Designing an antibody against a RelE/StbE family toxin

The surface our binder covers is mainly a helix near the target's N-terminus, hydrophobic at its start and acidic further along, together with the preceding strand and part of a neighbouring helix. The target is an addiction module toxin of the RelE/StbE family from Bacillaceae, and the binder is an antibody Fv. Every structure and change in binding here is computed, not measured.

The target: MVELRWSLLAAEDLENICLYIEKDSGRYARIIAQEIVGMVDSIPAFPYSGRMVPKYNSEFIREKIIKSYRVIYRIHEEYIEVVRILHQSKQLKDNLEE

The starting design: VH: QVQLQESGPGLVKPSETLSLTCTVSGGSRSFSFIAWGWIRQPPGKGLEWIGSILGERLKFYNPSLKSRVTISVDTSKNQFSLKMNSMTAADTAVYYCARSRRSRRRRGGEGRFYAFGYWGQGTLVTVSS VL: QSALTQPPSVSGAPGQRVAISCTGSSANIGAGNYVHWYQQLPRTAPKLLIYGNSNRPSGVPDRFSGSQSGTSASLVITGLQPEDEADYFCQSLDESLNALVFGTGTKVTVL

Predicted structure:
Amino acid sequence: MVELRWSLLAAEDLENICLYIEKDSGRYARIIAQEIVGMVDSIPAFPYSGRMVPKYNSEFIREKIIKSYRVIYRIHEEYIEVVRILHQSKQLKDNLEE
Amino acid sequence: QVQLQESGPGLVKPSETLSLTCTVSGGSRSFSFIAWGWIRQPPGKGLEWIGSILGERLKFYNPSLKSRVTISVDTSKNQFSLKMNSMTAADTAVYYCARSRRSRRRRGGEGRFYAFGYWGQGTLVTVSS
Amino acid sequence: QSALTQPPSVSGAPGQRVAISCTGSSANIGAGNYVHWYQQLPRTAPKLLIYGNSNRPSGVPDRFSGSQSGTSASLVITGLQPEDEADYFCQSLDESLNALVFGTGTKVTVL
């Protein structure tokens, strides 16, 4: 269980996060992207160390947190799939109100 | 203004490898935080996504083509490239390179990352013996 | 088989309203994924017409509008003009394929 695969949806999540941060600091956006990707690359070593996500009620859907970001992934027999990268809901509400 | 131009051979023999290059000029030259894609269109038919590269690292390919496609970036030349092995007559098409839209100042930017706002002119690739 | 289906053609007289459907599934539009629309004039590259279901890029006339509901999306052209004669393609992210998918395409004919 060592192969890591990204979904297009998770990649879009990451890019939207970076575009949001870049409004204030391009350097910090790159740092955050590197940190998120680095944590994602570590998942195959200990796939079950992430917490279960209650909404999905499955031991194979896990999350890990880095800074204020939740990385949601699914454990398959031969690979791990990064499904979503979410900021806490607070920022999504702020964008919608503006 | 960002401009994209495809270059490469217009004729490829069956079983050989297609190699195309997209040269980016004008506007932002950064490859970070941008989706770069290859799309093709067989004559008289619809559009087919071949694959995309996000930044310089994350690569995604159409599952039907994945085993024979590689996309790469050369930031020193402002280029990204498509390599497609084992070409057949069914691969005859116009090949487009494209780039996502990006705007730091626009509201409602969600959902634009896979919207291709910049396209090359396209290059016809014919696969024939 | 295409993940996004469009009618092969629609037509209208100048000034009329035409609508182009894009029918998807729970794996793409129905999963909440955005729909983008492209206009392709004869012998030219596609041009982004609508992104994120309903947003018009700068330079796109307001007679073009997009919407999404359930597993389908729609592009509407009001006040149809002769220069609107083109092929139109929808596009979305399909989660089951982990792929970007284009619709089958619709030719708009101005009578």
């Amino acid at each position: 269980m060592v192969e890591l695969r990204w979904s297009l949806l998770a990649a879009e999540d990451l890019e939207n996060i970076c575009l949001y941060i870049e409004k204030d600091s391009g350097r910090y956006a790159r740092i955050i992207a590197q940190e998120i990707v680095g944590m994602v690359d570590s998942i195959p070593a200990f796939p079950y160390s992430g917490r279960m996500v209650p909404k999905y009620n499955s031991e194979f859907i896990r999350e890990k947190i880095i800074k204020s970001y939740r990385v949601i992934y699914r454990i398959h027999e031969e690979y791990i799939e990064v499904v979503r990268i979410l900021h806490q809901s607070k920022q999504l509400k702020d964008n919608l109100e503006e | 203004q960002v401009q994209l131009q495809e270059s490469g051979p217009g004729l490829v023999k069956p079983s050989e490898t297609l190699s195309l290059t997209c040269t980016v000029s004008g506007g932002s030259r950064s490859f970070s935080f941008i989706a770069w894609g290859w799309i093709r269109q067989p004559p008289g038919k619809g559009l087919e996504w071949i694959g995309s590269i996000l930044g310089e690292r994350l690569k995604f390919y159409n599952p039907s083509l994945k085993s024979r496609v590689t996309i790469s970036v050369d930031t020193s030349k402002n280029q990204f490239s498509l390599k497609m092995n084992s070409m057949t007559a069914a691969d005859t098409a116009v090949y487009y390179c494209a780039r996502s839209r990006r705007s730091r100042r626009r509201r409602g930017g969600e959902g634009r990352f896979y919207a291709f706002g910049y396209w090359g002119q396209g290059t016809l690739v014919t696969v024939s013996s | 088989q295409s993940a996004l289906t469009q009618p092969p053609s629609v037509s209208g007289a100048p000034g009329q309203r035409v609508a182009i459907s894009c029918t998807g599934s729970s794996a793409n539009i129905g999963a909440g994924n955005y729909v983008h629309w492209y206009q392709q004039l004869p012998r030219t590259a596609p041009k982004l017409l609508i992104y994120g279901n309903s947003n018009r890029p700068s330079g796109v006339p307001d007679r073009f509008s997009g919407s999404q509901s359930g597993t389908s999306a729609s592009l509407v052209i009001t006040g149809l003009q002769p220069e609107d004669e083109a092929d139109y393609f929808c596009q979305s992210l399909d989660e089951s394929l982990n792929a970007l998918v284009f619709g089958t395409g619709t030719k708009v004919t101005v009578l």

Numbering runs sequentially along each chain, without an antibody numbering scheme. Binder residues are marked heavy or light, and unmarked residues are the target's. Each round alters the baseline, the best design so far.

What happens to binding with heavy Phe33→Tyr, Gly111→Arg and Arg112→Gly? It is predicted to stay put, so we keep the baseline. The pose shifts, and the tyrosine holds on to Cys18 while trading Glu15 for Arg30 and Ala33. Heavy Gly112 gains a backbone hydrogen bond to Glu12. Heavy Arg111 reaches Leu9 but also nears the like-charged Arg84, so gains and costs may cancel.

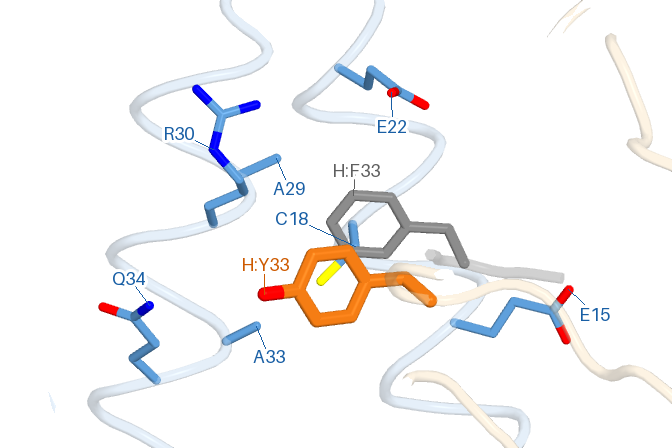
Heavy Phe33→Tyr near Glu15, Cys18, Arg30 and Ala33, with the old side chain gray, the new one orange and target residues blue. In every panel, a dashed line is a polar contact in that particular model; some don't hold up in repeat predictions, and the text doesn't count them.

Where do heavy Leu54→Lys and Arg107→Lys land us? Below the baseline, by prediction. Heavy position 54 goes from grazing Ala11 to a salt bridge with Glu15. However, heavy position 107 lets go of Glu98, and heavy Tyr114 stops packing on Glu12. An exposed salt bridge competes with water and may not repay those losses.

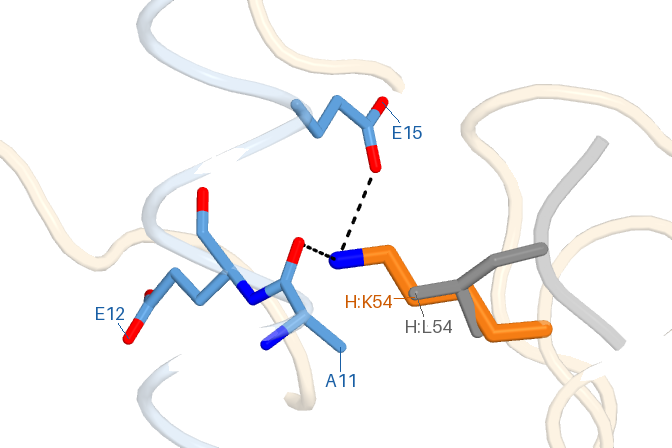
Heavy Leu54→Lys beside Ala11, Glu12 and Glu15.

What do heavy Phe33→Ile and Ile34→Phe mean for engagement? Probably no change is the prediction. The isoleucine only brushes Glu15, where the ring lay against Glu15 and Cys18, and the new phenylalanine finds no lasting partner. Heavy Arg57 leaves Val37, but heavy Arg102 gains a salt bridge to Glu15, perhaps in compensation.

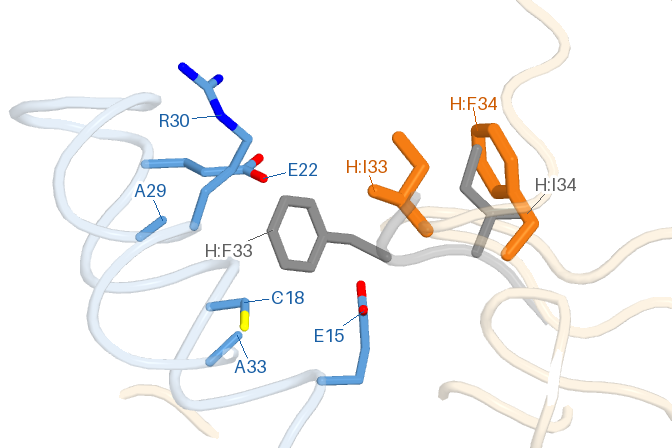
Heavy Phe33→Ile and Ile34→Phe near Glu15 and Cys18.

How does binding respond to heavy Ala35→Phe, Arg105→Leu and Glu110→Gly? It is expected to go up, and all three enter the baseline. The phenylalanine in CDR-H1 reaches Leu8, which alanine could not. Heavy position 105 has no steady contact either way, and the glycine removes a negative charge near the acidic helix. Better cover for Leu8 is a plausible reason, though we cannot separate the three changes.

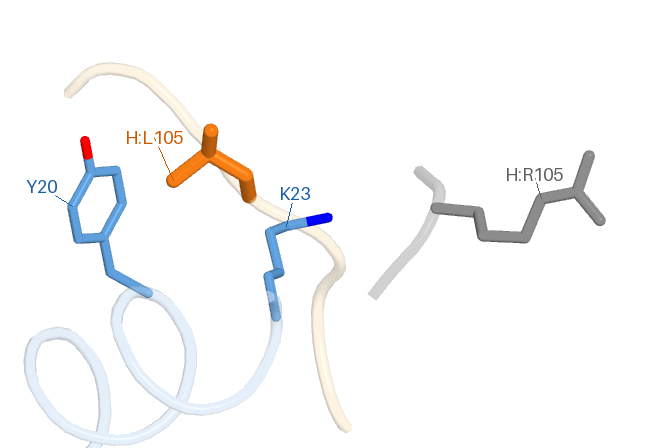
Heavy Arg105→Leu with Tyr20 and Lys23, the old binder laid onto the new pose.

Where does the variant with heavy Leu58→Asn and Phe60→Gln stand? Its predicted binding falls far below the baseline. In CDR-H2, the leucine rests on Trp6 and the phenylalanine on Trp6, Leu8 and Ala11. With amides in their place, the model cannot position the antibody reliably, which suggests that this patch needs hydrophobic partners.

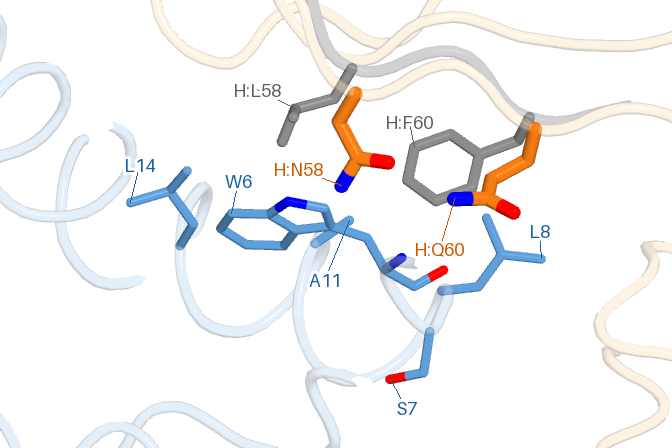
Heavy Leu58→Asn and Phe60→Gln near Trp6, Leu8 and Ala11, the variant laid onto the earlier pose.

What follows for engagement from heavy Leu58→Val, Phe60→Arg and Phe113→Trp? We expect it to be much weaker, and again no dependable pose emerges. A shorter side chain and a charged one now stand in for the pair on Trp6. A larger ring also replaces heavy Phe113, which lies along Glu12, Glu15, Asn16 and Leu19. Any of these could be responsible.

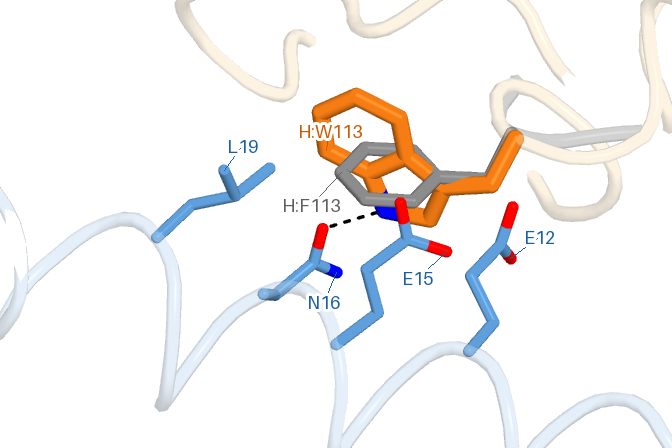
Heavy Phe113→Trp beside Glu12, Glu15, Asn16 and Leu19.

What becomes of binding with heavy Phe113→Met and light Asn98→His? It is predicted to drop sharply, leaving the pose uncertain. The variant gives up the ring along the helix and the asparagine that hydrogen-bonds to the backbone of Trp6 and Leu8. With no trustworthy new contacts, we cannot assign the cause.

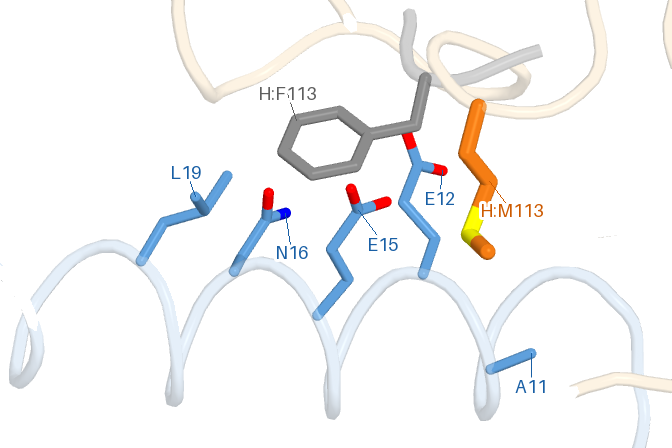
Heavy Phe113→Met beside Glu12, Glu15, Asn16 and Leu19.

Where do heavy Leu54→Glu and light Leu100→Glu leave us? Far below the baseline in the model, with no convincing placement. The heavy leucine packs on Ala11 and Glu15, the light one on Leu8. Glutamates probably suit neither spot, since they bring negative charge to hydrophobic side chains on an already acidic helix.

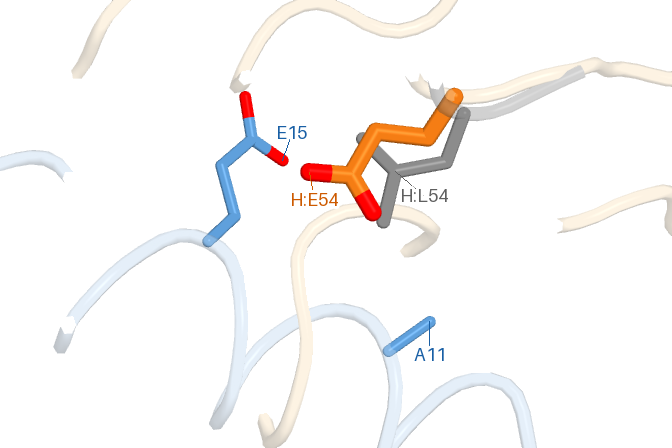
Heavy Leu54→Glu near Ala11 and Glu15, the variant laid onto the earlier pose.

How do heavy Arg112→Gly and Tyr114→Leu affect engagement? It is predicted to strengthen, and both are carried forward. The glycine keeps arginine's backbone hydrogen bond to Glu12. The leucine still packs on Glu12 but gives up tyrosine's hydrogen bonds and its contact with Leu8. The pose shifts, and heavy Phe35 spreads onto Ala11, Glu12 and Glu15. Trimming CDR-H3 seems to make room for that ring.

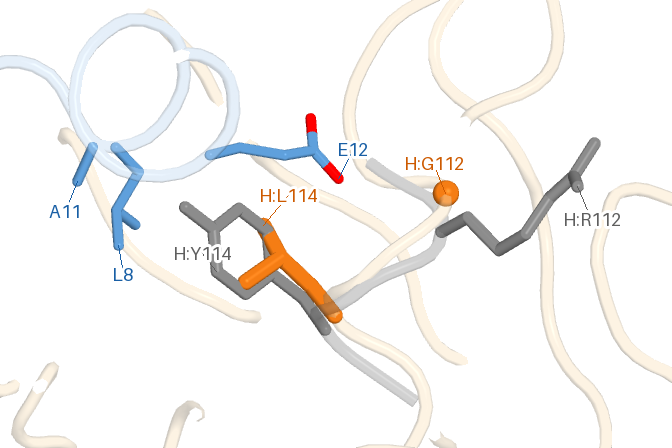
Heavy Tyr114→Leu and Arg112→Gly near Leu8, Ala11 and Glu12.

What happens to binding with heavy Phe31→Leu and light Asn98→Ile? It likely stays put, says the model, and the baseline stands. Heavy position 31 loses Cys18 and Arg30, and light position 98 loses its hydrogen bonds to Trp6 and Leu8. Heavy Arg102 picks up Glu15, but the contacts do not explain why so much loss is tolerated.

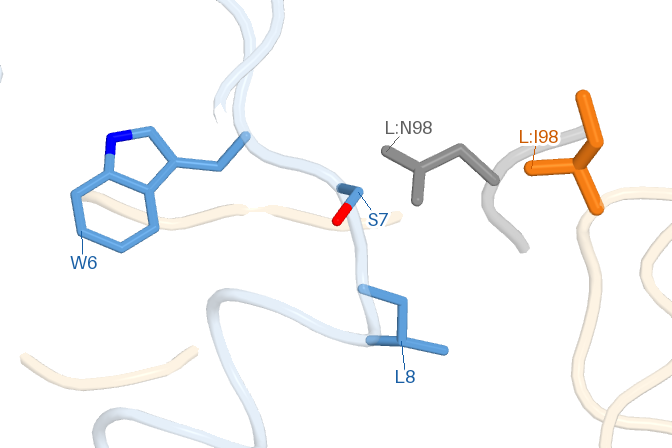
Light Asn98→Ile beside Trp6, Ser7 and Leu8.

Where does heavy Phe31→Leu land when paired with heavy Phe60→Tyr? Predicted binding is far below the baseline. The leucine again loses contact, but that was tolerated in the previous round, so suspicion falls on the tyrosine. It hydrogen-bonds to the Trp6 backbone yet packs only on Leu8, while heavy Phe35 loses Ala11, Glu12 and Glu15. Even one hydroxyl may disturb this hydrophobic fit.

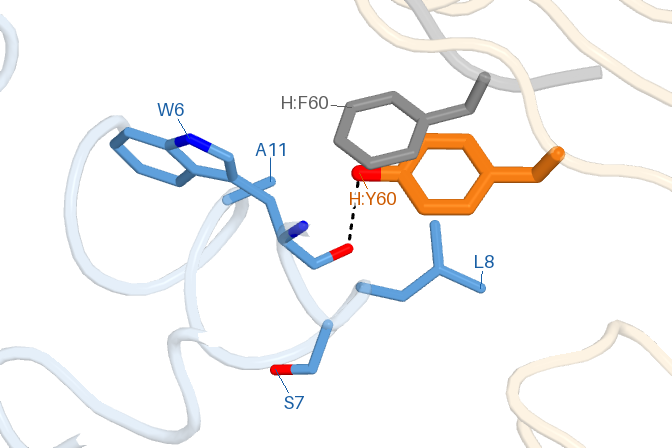
Heavy Phe60→Tyr beside Trp6, Ser7, Leu8 and Ala11.

What do heavy Phe33→Tyr and light Leu100→Tyr do to engagement? We expect it to be stronger, and both join the baseline. The heavy tyrosine covers Leu14, Cys18 and Ala33 just as phenylalanine did. The light tyrosine keeps Leu8 and adds a hydrogen bond to Glu12. It is the likelier contributor, because its ring and hydroxyl suit a spot where hydrophobic surface meets an acid.

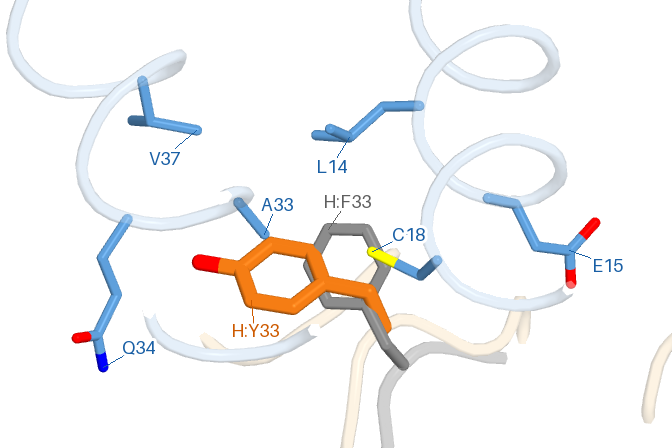
Heavy Phe33→Tyr beside Leu14, Cys18 and Ala33.

How does binding fare with heavy Arg29→Gly and Phe35→Tyr? It is predicted to go down, so we keep neither. The glycine removes a positive charge near Arg30, which ought to help. But the tyrosine loses Leu8 and the backbone hydrogen bond to Glu15, and heavy Arg106 loses its salt bridge to Asp13. The hydroxyl may prevent the ring from seating as before.

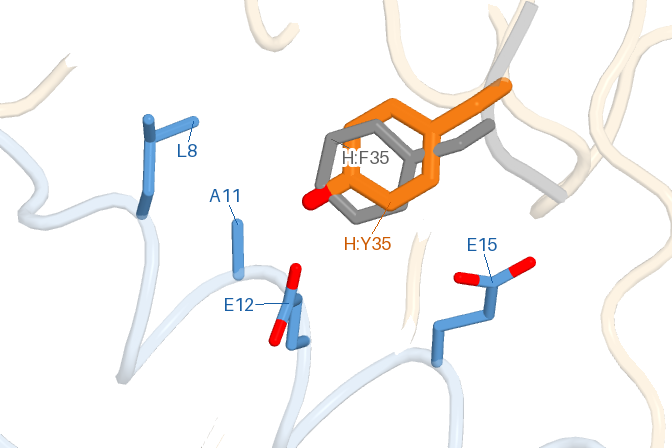
Heavy Phe35→Tyr beside Leu8, Ala11, Glu12 and Glu15.

Where do heavy Arg57→Lys and Phe113→Asp put us? On par in the prediction, leaving the baseline unchanged. The lysine drops the salt bridge to Asp41. The aspartate brings like charge close to Glu12 but keeps the backbone hydrogen bond to it and adds a bond to Asn16. By now heavy Phe113 makes only that backbone contact, which may be why its ring is dispensable here.

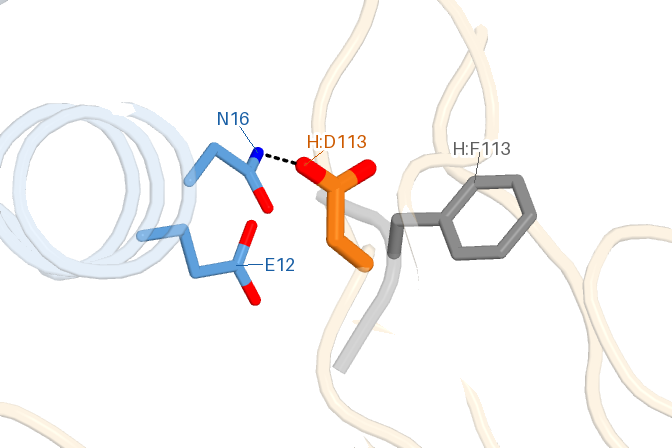
Heavy Phe113→Asp beside Glu12 and Asn16.

What is the consequence of heavy Phe60→Lys and light Glu95→Lys for engagement? It is expected to be much weaker. The heavy lysine bonds to the Trp6 backbone and keeps Leu8, but no longer packs on Trp6 or Ala11. The light lysine leaves Leu9, the pose shifts, and heavy Phe35 comes off Leu8. As with tyrosine at heavy position 60, a hydrogen bond seems a poor exchange for hydrophobic packing.

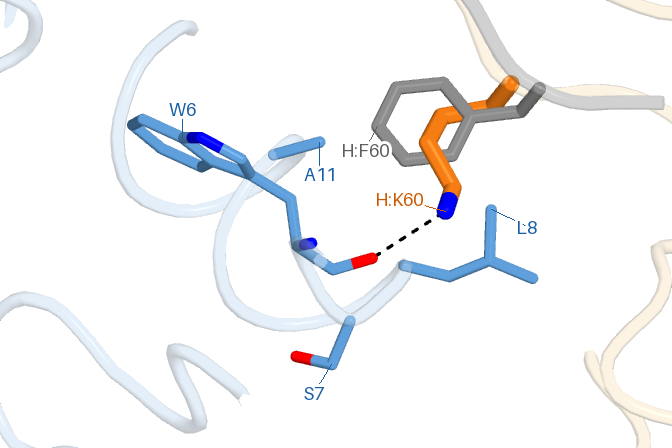
Heavy Phe60→Lys beside Trp6, Ser7, Leu8 and Ala11.

What happens to binding with heavy Leu58→Ile, Arg104→Tyr and Leu114→Trp? It likely goes down, according to the model. The isoleucine retains Trp6, and the tyrosine moves from Leu96 to Asn16 and Leu19. The tryptophan covers Ala11, Glu12 and Glu15, exactly the residues heavy Phe35 now loses. The two rings appear to compete for one place.

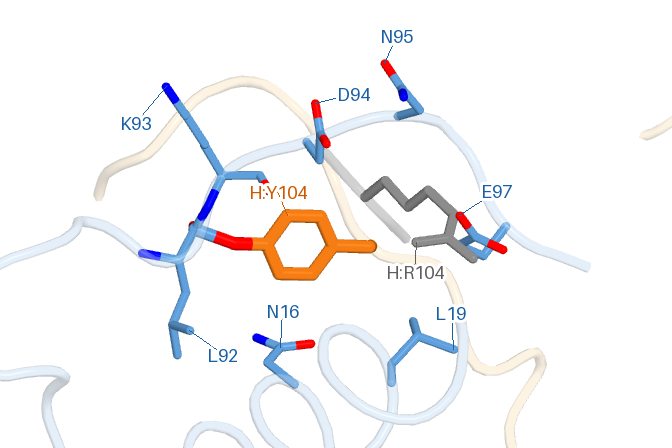
Heavy Arg104→Tyr near Asn16 and Leu19.

Where does the variant with heavy Phe35→Leu, heavy Leu105→Arg and light Tyr100→Leu fall? Far below the baseline in predicted binding. Heavy Leu35 has no stable contact where the ring spanned Leu8 to Glu15, and the arginine merely grazes Lys23. Light Leu100 keeps Leu8 but cannot hydrogen-bond to Glu12. The pose shifts, probably because two anchors weaken together.

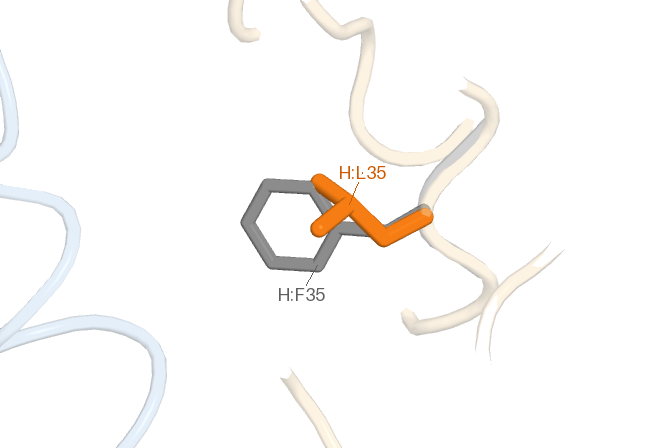
Heavy Phe35→Leu, with the old binder laid onto the new pose and no target residue close enough to draw.

The best design therefore carries heavy Phe33→Tyr, Ala35→Phe, Arg105→Leu, Glu110→Gly, Arg112→Gly and Tyr114→Leu, plus light Leu100→Tyr. It is predicted to bind far better than the start, and its interface is modelled with confidence.

The final design: VH: QVQLQESGPGLVKPSETLSLTCTVSGGSRSFSYIFWGWIRQPPGKGLEWIGSILGERLKFYNPSLKSRVTISVDTSKNQFSLKMNSMTAADTAVYYCARSRRSRLRRGGGGGFLAFGYWGQGTLVTVSS VL: QSALTQPPSVSGAPGQRVAISCTGSSANIGAGNYVHWYQQLPRTAPKLLIYGNSNRPSGVPDRFSGSQSGTSASLVITGLQPEDEADYFCQSLDESLNAYVFGTGTKVTVL

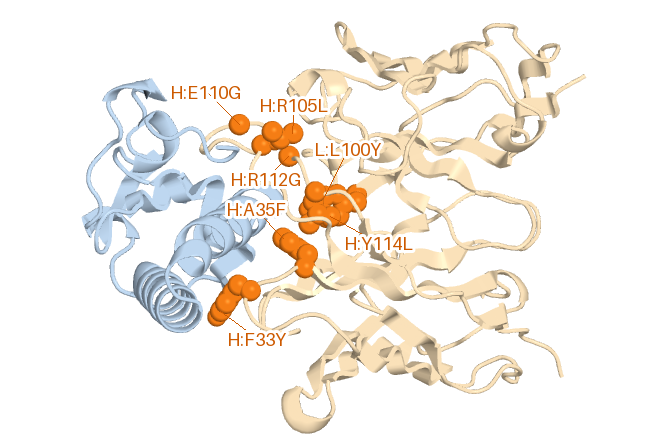
The final complex, with the target pale blue, the binder pale orange and side chains that differ from the start as orange spheres.

So what does this target want? Remembering that the changes always came in groups, the predictions favor hydrophobic cover for Trp6, Leu8 and Ala11, supplied by phenylalanines at heavy positions 35 and 60 and leucines at heavy 54 and 58. They favor a compact side chain at heavy 114, leaving room for heavy Phe35, and tyrosine at light 100 to span Leu8 and Glu12. The acids Glu12, Asp13 and Glu22 are met by heavy Arg102 and Arg106, with CDR-H3 backbone bonds also holding Glu12.

The predictions argue against charge at heavy position 54 or light 100, a bulky ring at heavy 114, and any polar group, even a hydroxyl, at heavy 35 or 60. On this surface, a new hydrogen bond or salt bridge is not expected to make up for disturbing the packing around Leu8 and Ala11.